User: The target is a LexA repressor DNA-binding domain-containing protein from Hyphomicrobiales, and the binder is a nanobody.

Target: MTGGLTHQQADTLRFIQAFITESGGAGPSYDEIKDALGLASKSGVNRLLKALEERGRIRRLPHRARAIEIIRGV

Starting design: QVQLVESGGGLVQAGGSLRLSCAASGLTESIFYMGWFRQAPGKEREFVAAIFLSGITGYADSVKGRFTISRDNSKNTQYLQMNSLKPEDTAVYYCAAKARSPYRPGSVEYYWGQGTQVTVSS

Predicted structure:
Amino acid sequence: MTGGLTHQQADTLRFIQAFITESGGAGPSYDEIKDALGLASKSGVNRLLKALEERGRIRRLPHRARAIEIIRGV
Amino acid sequence: QVQLVESGGGLVQAGGSLRLSCAASGLTESIFYMGWFRQAPGKEREFVAAIFLSGITGYADSVKGRFTISRDNSKNTQYLQMNSLKPEDTAVYYCAAKARSPYRPGSVEYYWGQGTQVTVSS
């Protein structure tokens, strides 16, 4: 168990963290997540992000570009 | 301003290997992401592989286990080692880079090379 996440969910979270750190604060786009994880569609990305949100690991700001944030201290 | 130049493409038989290189020049200090995309005739450009400054890598499922992306930090050059090549890998391969925006925190600047042809014969 990787902190109660599936391996794919944990990889997704790790990618989001790395992207935000290296970009100087920009969240990755859904296409960037899709491409980095090798997923066929953005709907698969959305399901992964919903799972991470439900587990309190990320938040998403509606109507904003690159608005995925990591929730710290959980 | 960043410029990207690809090299290393060519013709190879199925099962063979090629190593692509991409050299970045210009204002390279802001680059945080380097990667490869490819486009076969009649198809959309698709993601192949990426590497971050931290060394984290991502691969398309179609190339996992066969392709390896790496980076020479001293020369701002990245490499794509392509092993066990298949005719389906035939495409123009494009180097890509993403850099921090100097003007808008939370924005990303995108750069593309001009592409290098890879042809895999059966």
């Amino acid at each position: 168990m990787t902190g109660g996440l599936t391996h794919q969910q944990a990889d997704t979270l790790r990618f989001i963290q790395a992207f935000i750190t290296e970009s100087g604060g920009a969240g990755p786009s859904y296409d960037e997540i899709k491409d980095a994880l090798g997923l066929a569609s953005k709907s698969g990305v959305n399901r992964l992000l919903k799972a991470l949100e439900e587990r309190g690991r990320i938040r998403r700001l509606p109507h904003r570009a690159r608005a995925i944030e990591i929730i710290r201290g959980v | 301003q960043v410029q990207l130049v690809e090299s290393g493409g060519g013709l190879v038989q199925a099962g063979g290997s090629l190593r692509l290189s991409c050299a970045a020049s210009g204002l390279t200090e802001s680059i945080f992401y380097m990667g490869w995309f490819r486009q076969a005739p009649g198809k959309e450009r698709e993601f192949v592989a990426a590497i971050f400054l931290s060394g984290i890598t991502g691969y398309a499922d179609s190339v996992k286990g066969r392709f390896t992306i790496s980076r020479d930090n001293s020369k701002n050059t990245q490499y794509l080692q392509m092993n066990s090549l298949k005719p389906e890998d035939t495409a123009v391969y494009y180097c890509a880079a993403k850099a921090r925006s100097p003007y808008r925190p939370g924005s990303v600047e995108y750069y593309w090379g001009q592409g290098t042809q890879v042809t895999v014969s059966s």

How does it sit?

Model: Every structure and binding outcome here is computed, with no experiment behind it. Numbering is sequential along each chain, not an antibody scheme.

The binder's Phe32 (CDR1) and Phe52 (CDR2) cover a helical target patch around Phe15, Phe19, Glu22 and Ser23. Binder Leu53, Ser54 and Arg100 also meet Glu22. Framework Phe47 rests on target Asp35, while CDR3 reaches target Glu32 and Arg66. All swaps are in the binder, and each variant is compared with the reference, the best design so far.

User: Take Phe32 to Tyr, Phe52 to Pro and Arg100 to Asn. Both rings touch target Phe19, and Arg100 hydrogen-bonds to target Glu22's backbone. Is complex formation predicted to be favoured or disfavoured?

Model: Strongly disfavoured, with no reliable pose. Losing a ring and arginine's reach may undermine the central patch, though no swap is isolated.

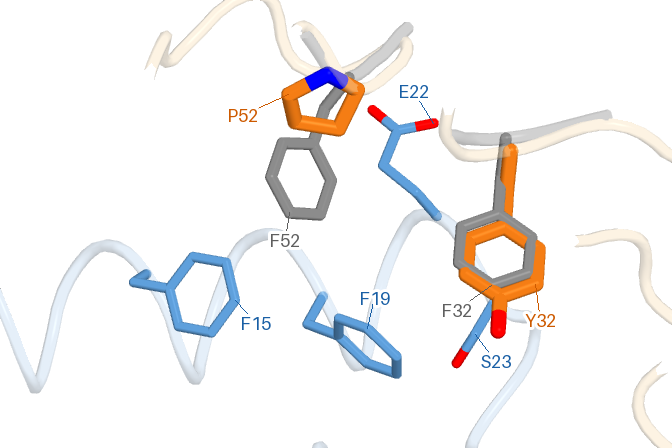
Phe32 to Tyr and Phe52 to Pro on the reference pose near target Phe15 and Phe19, with old side chains gray, new ones orange and target residues blue. Throughout, dashed lines are the polar contacts of just the one model drawn; a bond that most other predictions lack is treated as absent in the text.

User: How is predicted binding affected by Phe32 to Tyr, Leu53 to Tyr and Arg100 to Lys? All three originals touch target Glu22.

Model: Negatively, and the placement is uncertain. Lysine keeps the charge but lacks arginine's hydrogen-bonding geometry, and the tyrosines may crowd the helix.

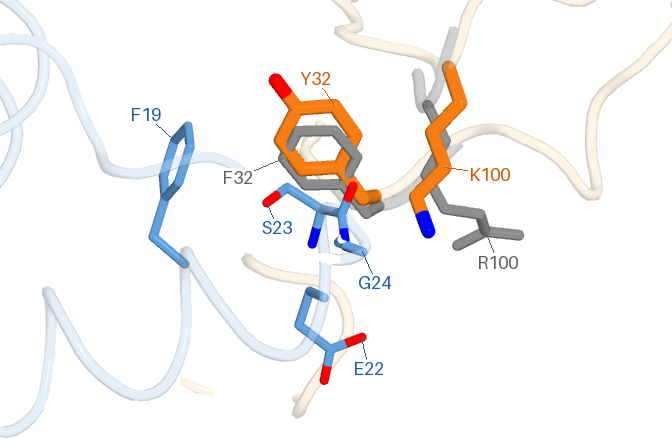
Phe32 to Tyr and Arg100 to Lys on the reference pose, near target Glu22 and Ser23.

User: Characterise the predicted effect of Phe52 to Asn with Gly106 to Ile. Phe52 covers target Phe15 and Phe19; Gly106, in CDR3, skims the target's Gly24–Ala26 loop.

Model: Very unfavourable: no dependable complex emerges. Polar asparagine probably suits those rings poorly, though isoleucine may contribute.

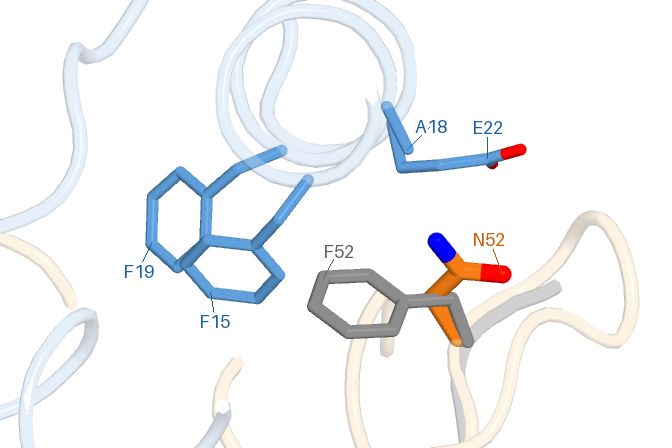
Phe52 to Asn on the reference pose, near target Phe15 and Phe19.

User: Any predicted penalty from Phe32 to Leu, Ser54 to Ala and Arg100 to Gln? Phe32 rests on target Phe19, and the others hydrogen-bond to target Glu22.

Model: Yes, a large one, and the pose is unresolved. A ring, a hydroxyl and a positive charge disappear together around Glu22, and any could matter.

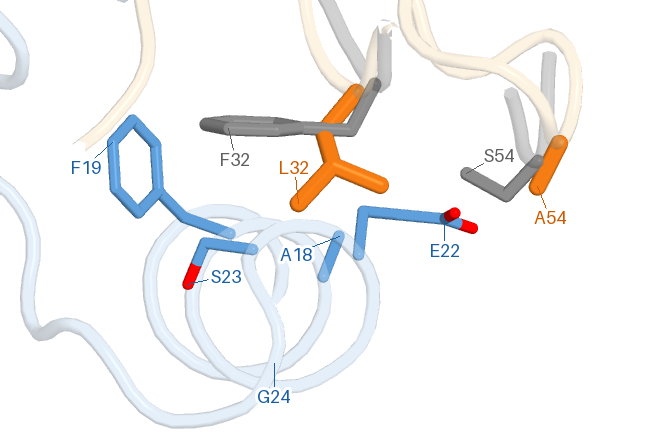
Phe32 to Leu and Ser54 to Ala on the reference pose, near target Phe19 and Glu22.

User: Do predictions favour Ile56 to Asp, Tyr59 to Leu and Gly106 to Thr? The originals only graze the target, near Arg14, Asp35 and Gly25 respectively.

Model: They strongly disfavour them, giving no trustworthy pose. Such faint contacts don't explain the loss.

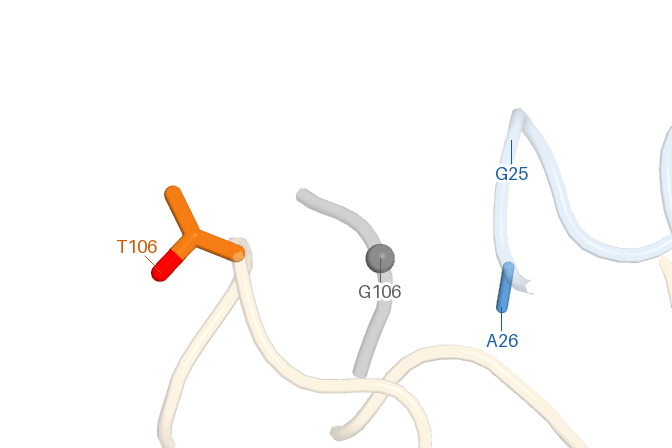
Gly106 to Thr on the reference pose, near target Gly25 and Ala26.

User: How does modelled binding respond to Phe52 to Trp, Ser54 to Asp and Tyr110 to Asp? The originals contact target Phe15, Glu22 and Arg66 respectively.

Model: Very negatively, with no settled placement. Aspartate beside the acidic Glu22 plausibly causes repulsion.

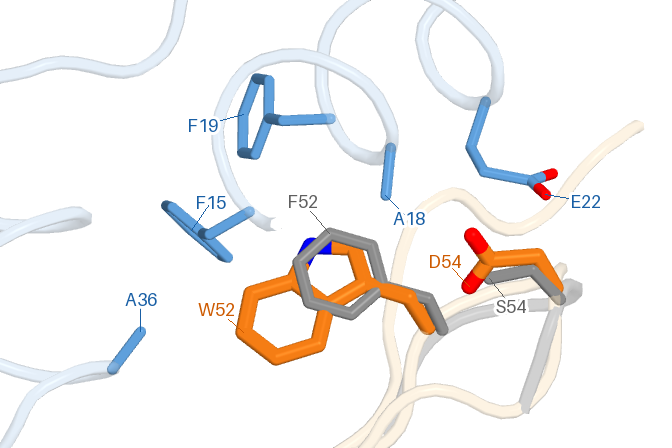
Phe52 to Trp and Ser54 to Asp on the reference pose, near target Phe15 and Glu22.

User: Characterise Ser30 to Arg, Ile56 to Met and Gly106 to Tyr. Ser30 has no stable contact, Ile56 brushes target Arg14 and Ala18, and Gly106 skims the target loop.

Model: Favourable: predicted binding improves, and this becomes the reference. Met56 packs against target Phe15 and Tyr106 against target Arg64, while Arg30 has no lasting partner. The longer side chains at 56 and 106 probably fill space at the rim, though their shares are unknown.

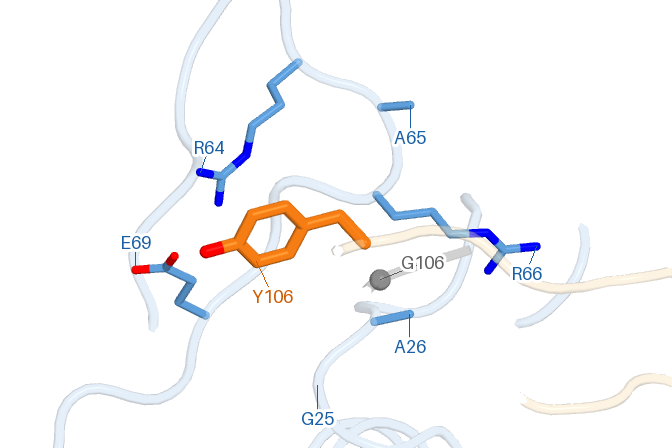
Gly106 to Tyr, near target Gly25, Arg64 and Arg66.

User: Any computed penalty from Phe32 to Tyr, Phe52 to Val and Gly58 to Ser? Both rings meet target Phe19; Gly58 grazes target Asp35 and Ala36.

Model: Yes, a heavy one, without a credible pose. Valine may be too short for the patch, but Tyr32 also recurs from earlier losses.

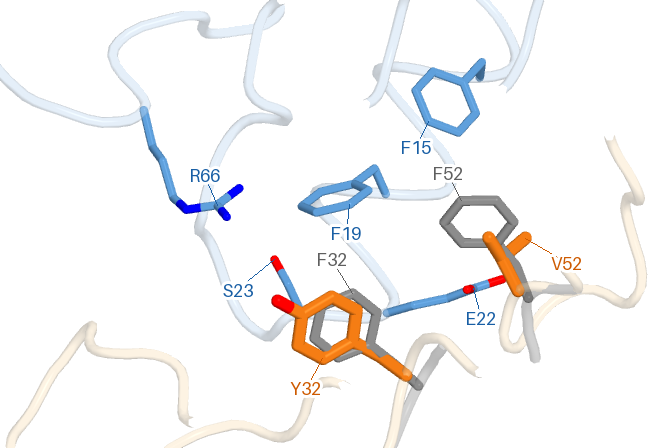
Phe52 to Val and Phe32 to Tyr on the reference pose, near target Phe15 and Phe19.

User: Is the modelled complex favoured by Tyr59 to His and Tyr106 to Val? Tyr59 brushes target Asp35 and Gly38, and Tyr106 lies against target Arg64.

Model: Disfavoured. His59 keeps the same light contacts, but Val106 loses Arg64 and only skims target Gly25, Ala26 and Arg66. The lost ring is the likelier cause.

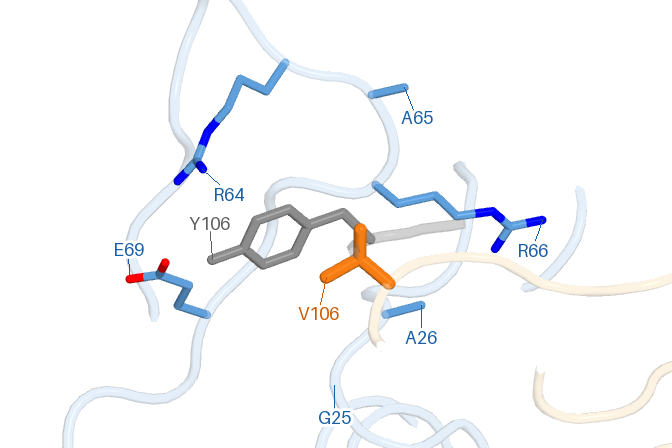
Tyr106 to Val, near target Ala26, Arg64 and Arg66.

User: How is predicted binding affected by Ser54 to Tyr, Gly58 to Arg and Ser107 to Arg? Ser54 now hydrogen-bonds to target Glu22 through backbone and side chain; the others graze target Asp35 and Arg66 respectively.

Model: Very negatively, and no clear pose forms. Tyrosine probably cannot reproduce serine's close bonding, and Arg107 may repel Arg66.

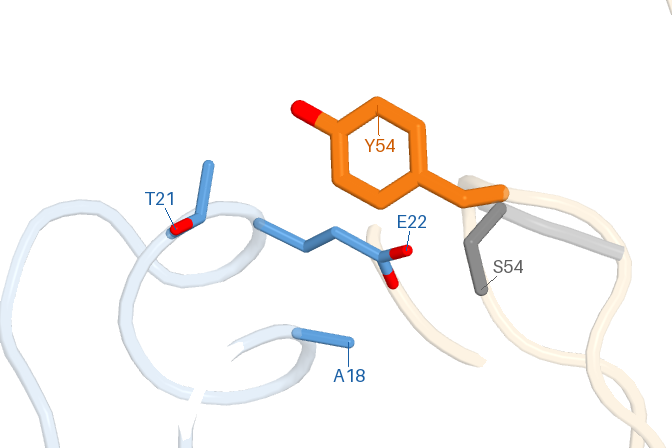
Ser54 to Tyr on the reference pose, near target Ala18 and Glu22.

User: Characterise Leu53 to Val with Tyr106 to Val. Leu53 packs on target Glu22 and bonds to it through its own backbone; Tyr106 meets target Arg64.

Model: Very unfavourable: predicted binding suffers and the pose is uncertain. Val106 keeps a pose when paired with His59, so suspicion falls on Val53, whose branching near the backbone may disturb CDR2.

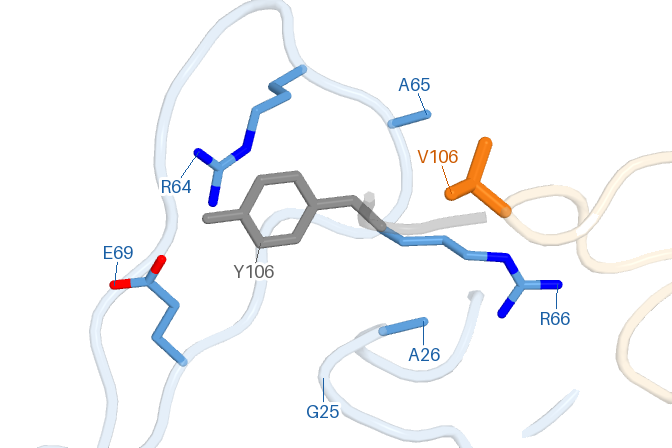
Tyr106 to Val on the reference pose, near target Arg64 and Arg66.

User: Any predicted penalty from Phe52 to Trp and Tyr110 to Leu? Phe52 covers target Phe15 and Phe19, and Tyr110 hydrogen-bonds to target Arg66.

Model: Essentially none, and no bonus either, so the reference stays. Trp52 keeps both rings and adds target Ala36, and binder Lys64 bonds to target Gly38's backbone. Leu110 loses its contact, so gains and losses may cancel. Tryptophan's fit here casts suspicion on the aspartates that accompany it earlier.

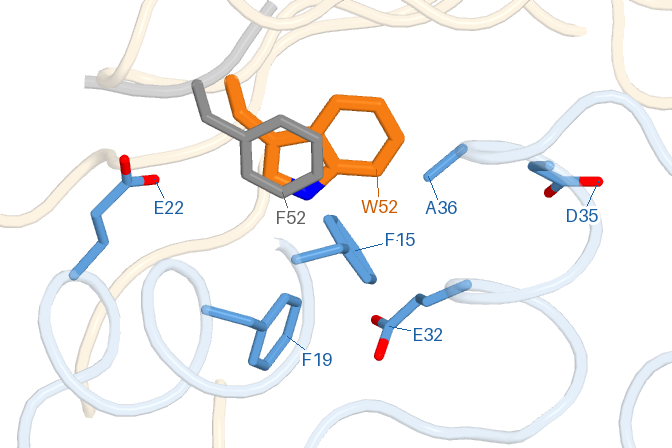
Phe52 to Trp, near target Phe15, Phe19 and Ala36.

User: Do predictions favour Ser54 to Thr with Thr57 to Leu? Ser54 holds target Glu22, while Thr57 just reaches target Ala36.

Model: They strongly disfavour the pair, leaving no reliable placement. Threonine keeps a hydroxyl, so its extra methyl may be the obstacle, or else Leu57.

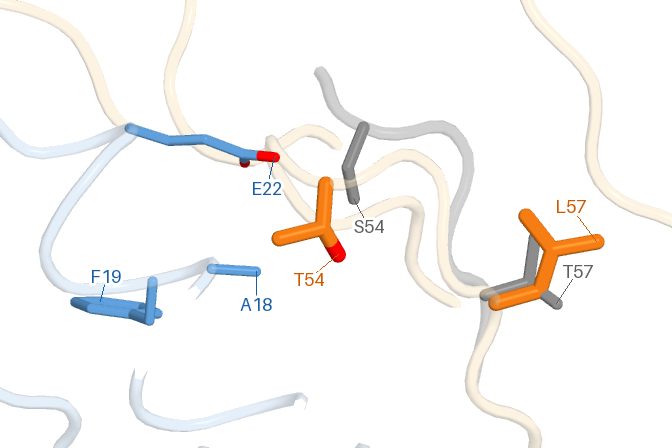
Ser54 to Thr and Thr57 to Leu on the reference pose, near target Ala18 and Glu22.

User: How does modelled binding respond to Phe52 to Leu and Ser107 to Gly? Phe52 sits on target Phe15 and Phe19; Ser107 brushes target Ala26 and Arg66.

Model: Very positively, making this the reference. Leu52 contacts target Phe15, Ala18, Phe19 and Glu22, while Gly107 has no steady partner. Binder Met56 adds target Arg14 and Ala18, Tyr106 trades target Arg64 for Gly25, and Arg100 loses some packing on Glu22. Leucine may nestle closer to the helix while glycine lets CDR3 adjust, but neither is tested alone.

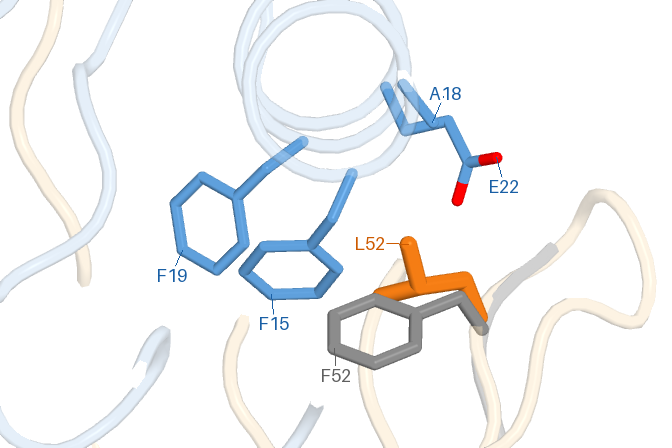
Phe52 to Leu, near target Phe15, Ala18, Phe19 and Glu22.

User: Characterise Glu29 to Ser in CDR1 with Tyr103 to Arg in CDR3. Neither original touches the target consistently.

Model: Neutral: predicted binding is about the same, and the reference stays. The replacements also stay clear of the target, which probably explains it.

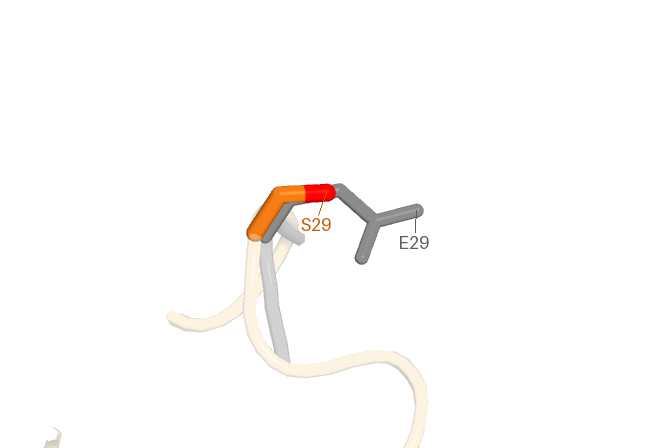
Glu29 to Ser, with no target residue close enough to draw.

User: Any computed penalty from Phe32 to Arg and Leu52 to Phe? Both originals pack against target Phe19 and Glu22.

Model: Yes, a severe one, with no dependable pose. This undoes the leucine and puts a charge beside Phe19, probably weakening the hydrophobic centre.

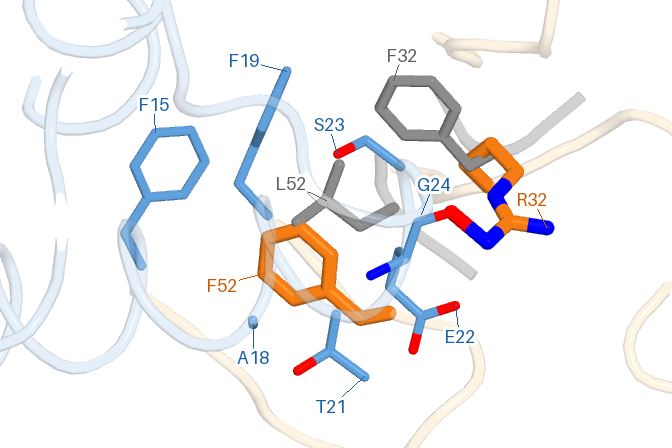
Leu52 to Phe and Phe32 to Arg, near target Phe15, Phe19 and Glu22.

User: Is the predicted complex favoured by Leu53 to Gly, Lys98 to Asp and Arg100 to Lys? Leu53 and Arg100 hold target Glu22; Lys98 forms a salt bridge with target Glu32, close to the like-charged target Arg66.

Model: Strongly disfavoured, and the placement is unresolved. Asp98 would face a negative charge, while the other swaps probably loosen the hold on Glu22.

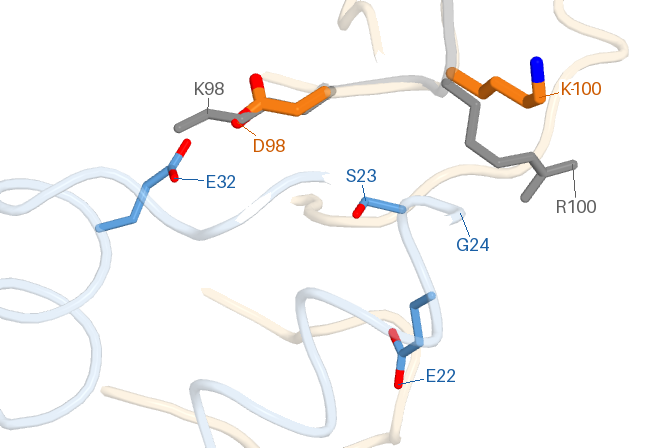
Lys98 to Asp and Arg100 to Lys on the reference pose, near target Glu22 and Glu32.

User: How is predicted binding affected by Leu52 to Phe, Arg100 to Gly and Val108 to Tyr? The originals meet the target's Phe15–Phe19 patch, Glu22 backbone and Arg66 respectively.

Model: Very negatively, with no convincing pose. Phe52 supports a pose in earlier references, so losing arginine's bond or crowding Arg66 probably contributes.

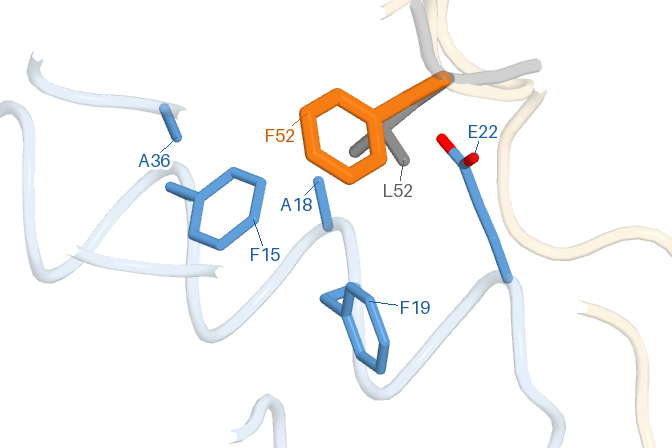
Leu52 to Phe on the reference pose, near target Phe15 and Phe19.

User: Characterise Phe32 to Pro, Ser54 to Phe and Tyr59 to Thr. Phe32 covers target Phe19, Ser54 bonds to target Glu22, and Tyr59 grazes target Asp35.

Model: Very unfavourable: predicted binding suffers and no firm pose remains. Proline offers little of the ring's packing and phenylalanine has no hydroxyl, so two central contacts probably weaken together.

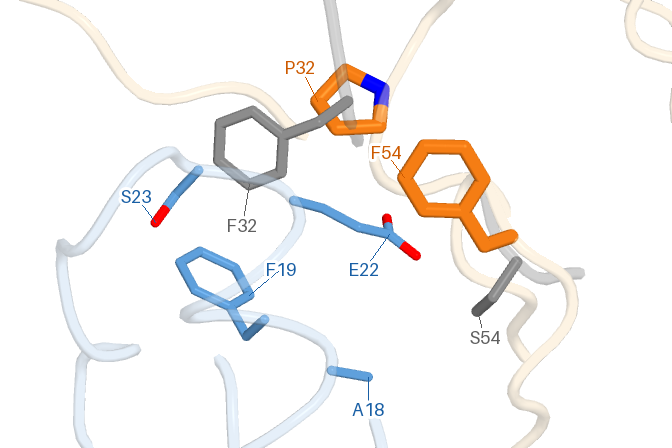
Phe32 to Pro and Ser54 to Phe, near target Phe19 and Glu22.

User: Which design comes out best?

Model: The one carrying Ser30 to Arg, Phe52 to Leu, Ile56 to Met, Gly106 to Tyr and Ser107 to Gly. It is predicted to bind far better than the start, with moderate confidence in its interface.

Final design: QVQLVESGGGLVQAGGSLRLSCAASGLTERIFYMGWFRQAPGKEREFVAAILLSGMTGYADSVKGRFTISRDNSKNTQYLQMNSLKPEDTAVYYCAAKARSPYRPYGVEYYWGQGTQVTVSS

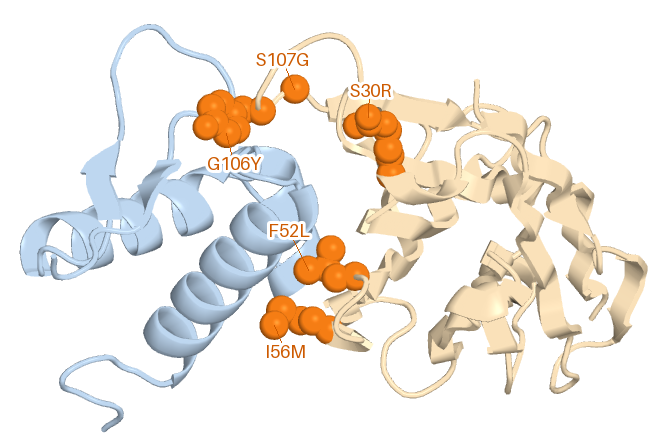
The whole final complex, with the target pale blue, the binder pale orange and side chains that differ from the start as orange spheres.

User: What does this target want from a binder?

Model: The predictions favour hydrophobic cover over target Phe15, Ala18 and Phe19, supplied by binder Phe32, Leu52 and Met56. Position 52 also accommodates large aromatics, but the best design has leucine.

Around target Glu22, they favour Leu53, a small hydrogen-bonding Ser54 and the long reach of Arg100. Every variant changing 32, 53, 54 or 100 fares worse, though always alongside other swaps.

At the edges, the best design keeps Phe47 on target Asp35 and a positive Lys98 opposite target Glu32, and pairs an aromatic Tyr106 against the target loop with a flexible Gly107. Binder Val108 and Tyr110 meet target Arg66, although Tyr110's bond appears replaceable.

The predictions argue against polar or short side chains at 52, extra bulk at 54, acids facing target Glu22 or Glu32, and trading away the ring at 32 or the arginine at 100.